Substitutions in a minibinder against a CoA-binding protein

Target, a CoA-binding protein from an Acidimicrobiia bacterium: MRDLLKDKQTSVAVVGATDSPGKYGGIIYRFLKKKGYVVWAVNPNTETVDGDPAQPHLEDLPSQPDIIDFVVPADVGKVVAEEVIELGWDNVWLQPGAESPDLIDVLRETGISTIHDDCIMVQVNQIPG

Starting binder: MFKYTNEDFEEFFELIAEFFKRNNDLPDEEYEKKFREYFKEQGFDYDPIEFFEEYLDQLDEEN

A model of the two together, with the target as the first chain:
């Protein structure tokens, strides 16, 4: 999953993206967009993020994202993870603070590639170019 | 020359992740104030919201 970040055509769905200043999901969204990735905002509570349309659910996205980045509390993330499983999608990245033991176990037992307790921005910033 | 160092960026990314761990359900009205207070308490030299905006501008100069 981390190797996908070497390709700037990689798509990242940011679950919990928002425009509120200083919010982790909004900072991640704008950072990845600025770095040149394809970014999609998933948040049922907002219509736009950084001037782009936000979708309420993963199924509303144009296609399967290469990475599904969770920037929501673990209780919310469990609901979103059920949608990932139902869609048959893969590659979930749980930001620090978005994970719980139960959420990690459900994803991995289903066979979904899962990263947790690692900031996607730190990883992107370590990639040359 | 860039205004901010790589250490500043690395510190910012670590602090925002730690803040989210502690405060992932704050109301929007309280969030910005607590976010700034957290960064100040941790010894970050800059206003974190202004820092991030200027960081994004700095990336434009690299591209």
């Amino acid at each position: 999953m981390r190797d996908l970040l070497k390709d700037k055509q990689t798509s990242v769905a940011v679950v919990g993206a928002t425009d509120s200043p200083g919010k982790y999901g909004g900072i991640i969204y704008r950072f990845l967009k600025k770095k040149g990735y394809v970014v999609w905002a998933v948040n049922p509570n907002t219509e736009t993020v950084d001037g782009d349309p936000a979708q309420p659910h993963l199924e509303d996205l144009p296609s399967q994202p290469d990475i599904i980045d969770f920037v929501v509390p673990a209780d919310v993330g469990k609901v979103v993870a059920e949608e990932v499983i139902e869609l048959g999608w893969d590659n979930v990245w749980l930001q620090p603070g978005a994970e719980s033991p139960d959420l990690i176990d459900v994803l991995r037992e289903t066979g979904i590639s899962t990263i947790h307790d690692d900031c996607i921005m730190v990883q992107v910033n370590q990639i040359p170019g | 020359m860039f205004k901010y160092t790589n250490e500043d960026f690395e510190e910012f990314f670590e602090l925002i992740a730690e803040f989210f761990k502690r405060n992932n359900d704050l109301p929007d009205e309280e969030y910005e104030k607590k976010f700034r207070e957290y960064f100040k308490e941790q010894g970050f030299d800059y206003d974190p919201i202004e820092f991030f905006e200027e960081y994004l501008d700095q990336l434009d100069e690299e591209n």

All structures and effects on binding described here were predicted by computation, and none was measured.

Variant 1. Phe35→Arg in the binder's second helix, with Phe52→Thr in its third, gave a poorer predicted binder than the starting design, which remained the working design. Arg35 still lay against target Gly22. Phe52 had covered target Ile27, Arg30 and Phe31, whereas the short threonine reached only Phe31. Binder Tyr31 also lost its hydrogen bond to the target's Gly22 backbone. Reduced coverage may have mattered, but either substitution could be responsible.

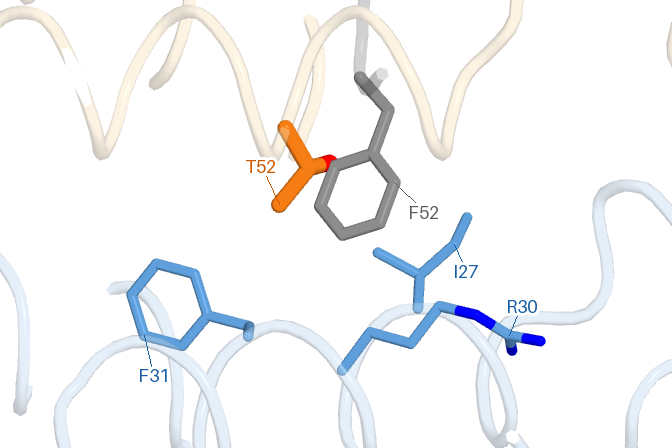
Phe52→Thr beside target Ile27, Arg30 and Phe31, with the old side chain gray, the new one orange and target residues blue. The close-ups each come from a single predicted structure, whose polar contacts are dashed; the text counts only contacts that most of the models share.

Variant 2. Ile16→Trp in the first helix and Asp28→Leu in the second were together computed to be unfavorable, and were dropped. Tryptophan kept the isoleucine's contacts with target Tyr24 and Ile27 and added a hydrogen bond to the Gly22 backbone. Leucine, being uncharged, could not maintain the aspartate's salt bridge to target Lys23 and only grazed Ser20 and Pro21. The lost charge pair and crowding by the large indole ring are both plausible causes.

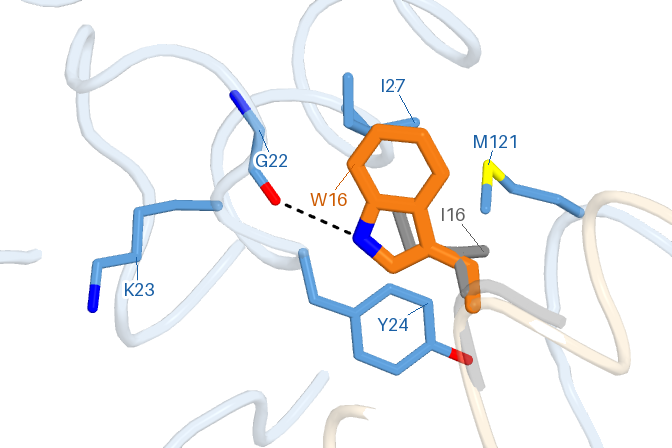
Ile16→Trp among target Gly22, Tyr24 and Ile27.

Variant 3. Asp28→Phe and Tyr31→Phe, both in the second helix, brought a large predicted loss and were discarded. The variant could not be placed reliably on the target, so its contacts are unknown. In the working design, Asp28 paired with target Lys23, while Tyr31 rested on Gly22 and Lys23 and hydrogen-bonded to the Gly22 backbone. Phenylalanine offers neither a charge nor a hydroxyl, so the pair probably stripped polar anchoring from this part of the target.

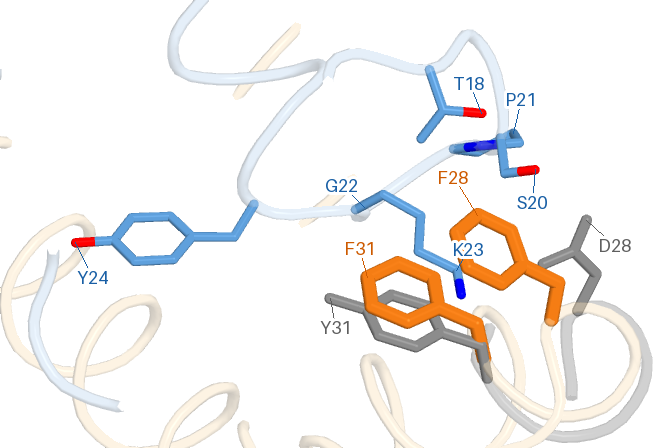
Asp28→Phe and Tyr31→Phe, overlaid on the earlier design's pose, near target Ser20, Pro21, Gly22 and Lys23.

Variant 4. Ile16→Phe, combined with Leu26→Glu in the loop after the first helix, was predicted to destabilize the complex and was not kept. Phe16 touched target Met121 as well as Tyr24 and Ile27, and Glu26 made a backbone hydrogen bond to target Lys23, which leucine had only brushed. Binder Phe12, however, lost contact with target Ile27, as it had in variant 2. An aromatic ring at position 16 may displace its neighbor, although neither ring was tested alone.

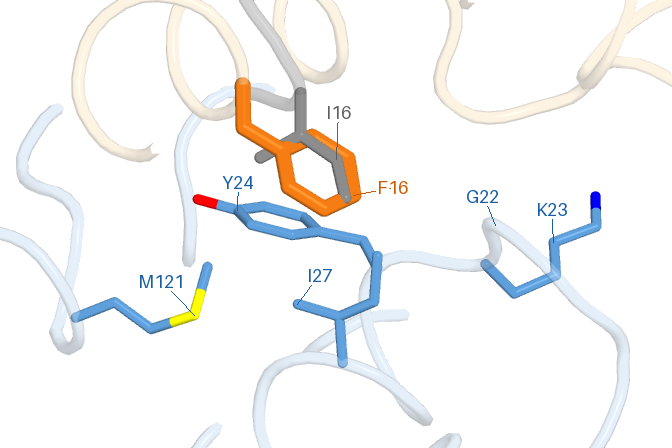
Ile16→Phe beside target Tyr24, Ile27 and Met121.

Variant 5. Ala17→Val, in the first helix, left predicted binding essentially unchanged, and alanine stayed. Valine preserved the contact with target Pro96 and extended to Cys119. There appeared to be room for a slightly larger nonpolar group, but no evident reward for filling it.

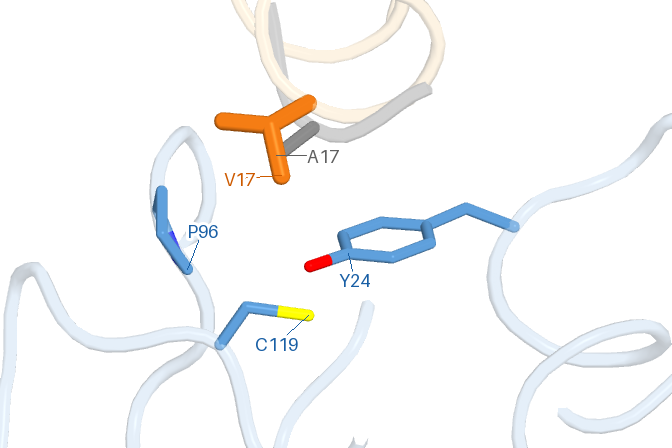
Ala17→Val next to target Pro96 and Cys119.

Variant 6. Phe52→Glu produced a better predicted binder, which became the working design. Glutamate gave up the ring's contact with target Phe31 but still touched Ile27, and it formed a salt bridge with Arg30 in place of the one from binder Glu53. Binder Leu59 now reached target Phe31. Position 52 may be better placed than 53 to pair with the arginine, something the neutral threonine of variant 1 could not do.

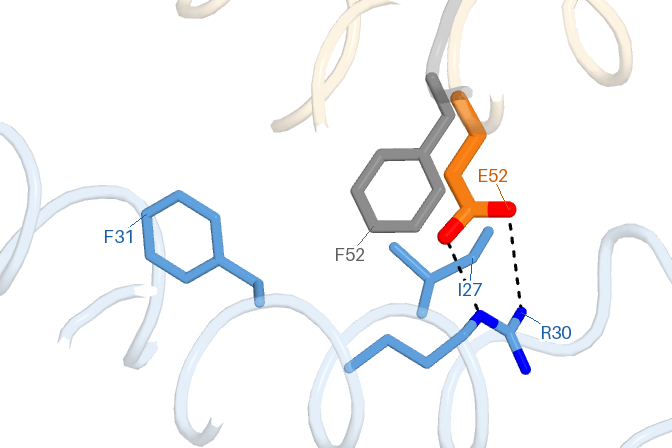
Phe52→Glu facing target Ile27, Arg30 and Phe31.

Variant 7. Lys21→Ala, in the first helix, was computed to be about neutral and was not adopted. Lysine had lain along target Pro96 and Gly97 and formed a salt bridge with Asp117. Alanine lost the bridge and scarcely reached the other residues. This charge pair apparently contributed little, as is common when water competes for both partners.

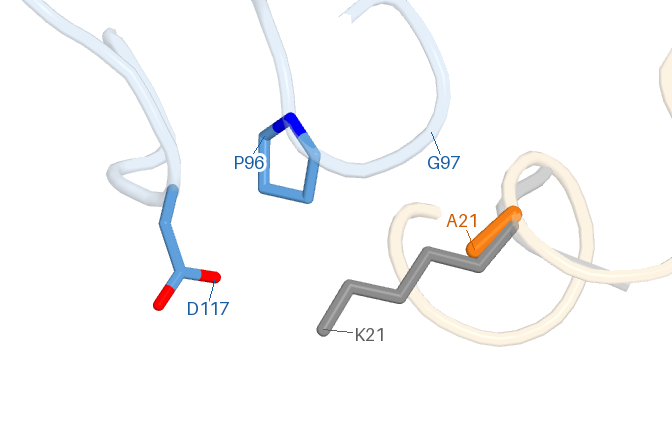
Lys21→Ala near target Pro96, Gly97 and Asp117.

Variant 8. Asn6→Ile and Phe13→Ser, both in the first helix, made no appreciable difference to predicted binding, so the working design stood. Isoleucine lost the asparagine's hydrogen bond to target Asn125, and serine largely vacated the patch of target Phe31, Met121, Val122 and Asn125 that Phe13 had covered. Binder Phe9 picked up contacts with Phe31, Met121 and Asn125. Its ring, a helical turn away, may have compensated for the missing one.

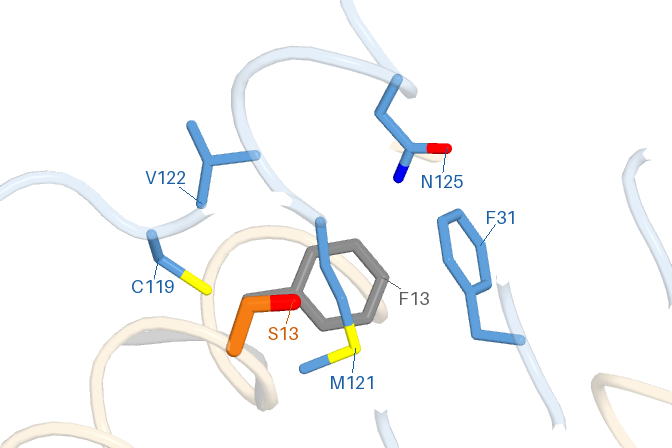
Phe13→Ser beside target Phe31, Met121, Val122 and Asn125.

Variant 9. Phe12→Gln in the first helix and Leu56→Asp in the third were computed to be strongly unfavorable, and both were rejected. No dependable bound arrangement emerged. Phe12 had touched target Ile27, and Leu56 had lain against Arg30 and Lys34. Aspartate might seem suited to these basic residues, but their long hydrocarbon stems also offer nonpolar surface to a leucine. Making both positions polar may have weakened the interface or the binder's own fold.

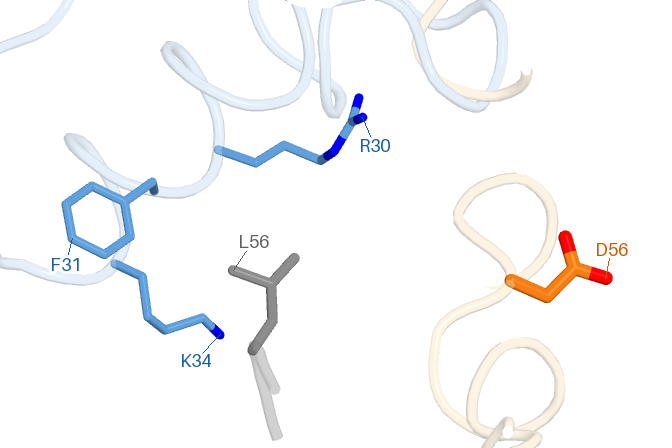
Leu56→Asp, overlaid on the earlier design's pose, near target Arg30, Phe31 and Lys34.

Variant 10. Ala17→Lys resulted in a predicted loss, and alanine was retained. In the working design it touched target Tyr24 and Pro96, while lysine kept only Pro96. Farther away, binder Leu59 lost target Lys34 and Lys35. Binder Lys21 also lost its salt bridge, though variant 7 suggested that this was dispensable. Since valine was tolerated at position 17, a long, charged side chain probably fitted this largely nonpolar spot poorly.

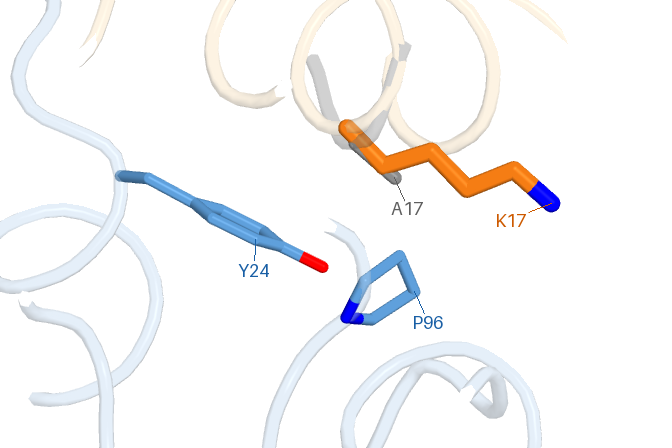
Ala17→Lys beside target Tyr24 and Pro96.

Variant 11. Ile16→Pro, with Asp60→Glu near the end of the third helix, gave a much poorer predicted binder and was set aside. Its position on the target was too uncertain for contacts to be read. Glutamate retains the charge that paired Asp60 with target Lys34. Proline is the likelier cause, because it lacks a backbone amide hydrogen and could distort the first helix where it meets target Tyr24 and Ile27.

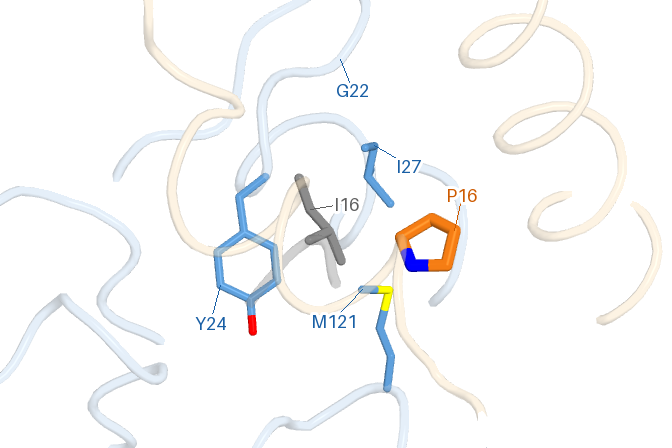
Ile16→Pro, overlaid on the earlier design's pose, near target Tyr24 and Ile27.

Variant 12. Asn6→Lys and Phe20→Trp, both in the first helix, were predicted to stabilize the complex and entered the working design. Where Asn6 had hydrogen-bonded to target Asn125, Lys6 lay against that residue and bonded to the backbone of both Asn125 and Ile127. Trp20 kept the phenylalanine's contacts with target Tyr24, Val71, Val72, Gly97 and Ala98 and added Pro96. Binder Asp28 also gained a hydrogen bond to target Ser20. Fuller occupation of this nonpolar site and the backbone bonding may each have helped, but their shares cannot be separated.

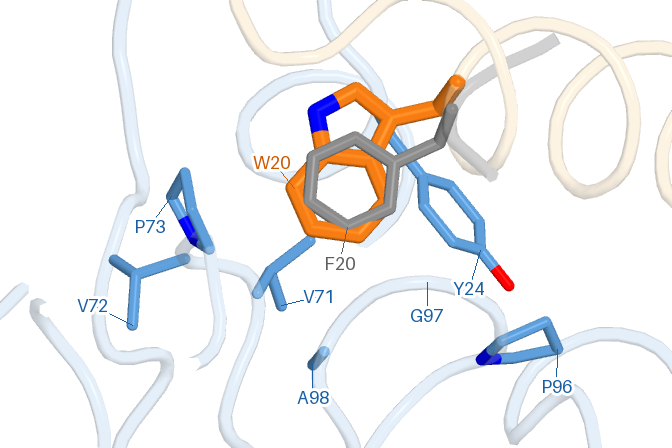
Phe20→Trp among target Tyr24, Val71, Val72, Pro96, Gly97 and Ala98.

Variant 13. Asp60→Glu, this time alone, had no clear predicted effect, and aspartate remained. The longer side chain kept the salt bridge to target Lys34 but no longer nestled against it, and binder Asn63 gained a hydrogen bond to that lysine's backbone. Either acid seemed adequate, which strengthened the case against proline in variant 11.

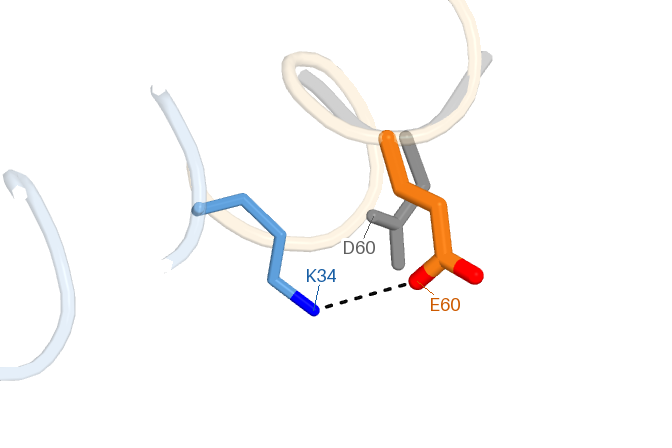
Asp60→Glu facing target Lys34.

Variant 14. Two loop substitutions, Asn24→Gln and Tyr46→Ile, yielded a predicted gain and were carried forward. Glutamine preserved the asparagine's hydrogen bond to the target's Gly97 backbone and, being one methylene longer, recovered a contact with Pro73 that had lapsed in variant 12. Neither residue at position 46 touched the target consistently. The contacts point toward Gln24, but an indirect effect of Ile46 on the binder cannot be excluded.

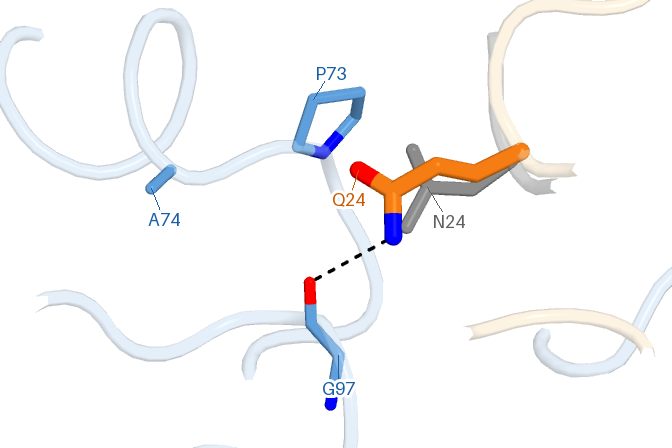
Asn24→Gln beside target Pro73 and Gly97.

Variant 15. Ile16→Val, together with Tyr55→Met in the third helix, was computed to be favorable and gave the next working design. Both kept their predecessors' partners: target Tyr24 and Ile27 for Val16, and Phe31 for Met55. Binder Phe12 regained the contact with target Ile27 that it had lost in variant 12. A smaller residue at 16 may leave it room, consistent with the aromatic variants, but these modest contact changes do not establish which substitution helped.

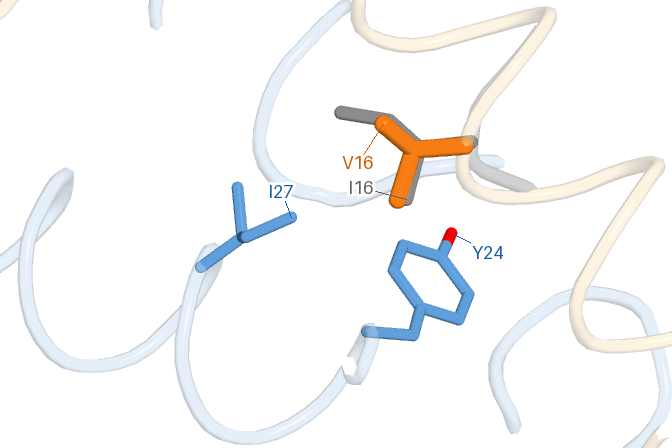
Ile16→Val against target Tyr24 and Ile27.

Variant 16. With Lys21→His, predicted binding stayed about level, and lysine was kept. By this stage Lys21 touched only target Gly97, and histidine did the same. As with alanine earlier, the position seemed to depend little on side-chain chemistry.

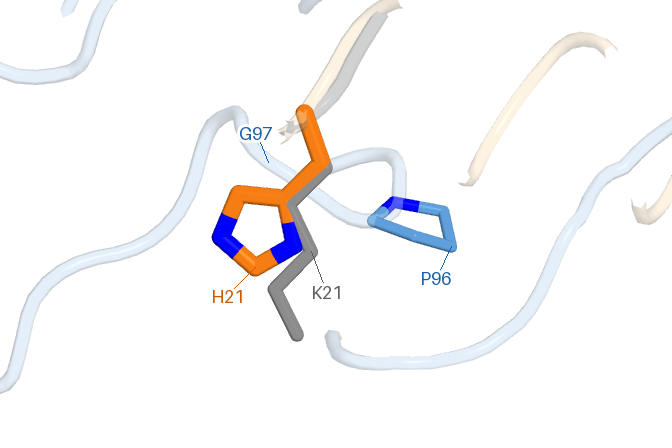
Lys21→His near target Pro96 and Gly97.

Variant 17. Met55→Val and Asn63→Trp, the latter at the binder's C-terminus, were predicted to destabilize the complex and were not adopted. The shorter valine no longer reached target Phe31. Tryptophan lost the asparagine's hydrogen bond to the target's Lys34 backbone and found no lasting partner. Either loss could account for the result.

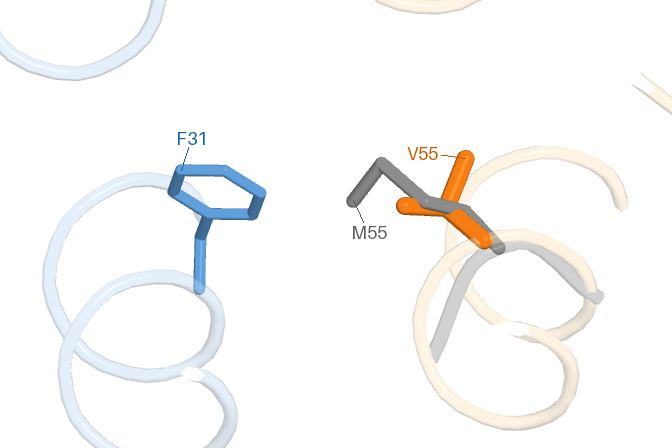
Met55→Val beside target Phe31.

The best design overall was variant 15, a far better predicted binder than the start. It carried Asn6→Lys, Ile16→Val, Phe20→Trp, Asn24→Gln, Tyr46→Ile, Phe52→Glu and Tyr55→Met, and its interface was modelled with confidence.

Final binder: MFKYTKEDFEEFFELVAEFWKRNQDLPDEEYEKKFREYFKEQGFDIDPIEFEEEMLDQLDEEN

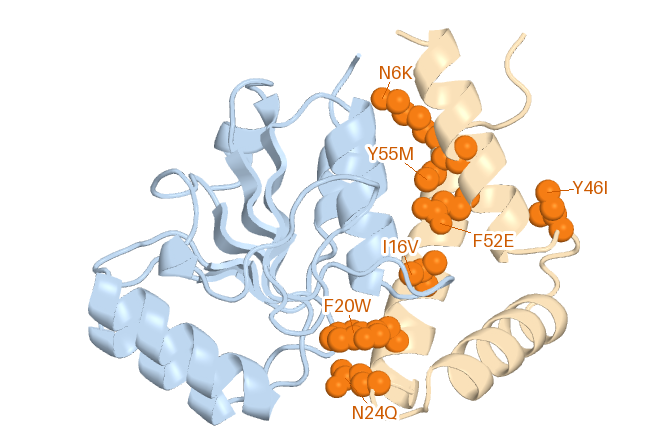
The whole final complex, with the target pale blue, the binder pale orange and the side chains that differ from the start as orange spheres.

The predictions favor a first helix with nonpolar side chains sized to their sites: a large aromatic at binder position 20 against target Tyr24, Val71, Val72 and Pro96 to Ala98, a compact aliphatic residue at 16 against Tyr24 and Ile27, and a small one at 17 beside Pro96. They also favor aromatic cover for target Phe31 and Met121, supplied by binder Phe13 or apparently by Phe9. Along the third helix, long nonpolar residues at 55, 56 and 59 suit target Phe31 and the stems of Arg30, Lys34 and Lys35.

Around these, the favored design places acids at binder positions 28, 52 and 60, opposite target Lys23, Arg30 and Lys34. Binder Lys6 bonds to the target backbone at Asn125 and Ile127, and Gln24 does so at Gly97, while position 21 is permissive. Of the retained substitutions, only Phe52→Glu was tested alone.

The predictions argue against lysine at binder position 17 and proline at 16. With less certainty, because the substitutions came in pairs, they also disfavor aromatics at 16, nonpolar replacements for Asp28, polar residues at 12 and 56 together, and a side chain at 55 too short to reach target Phe31.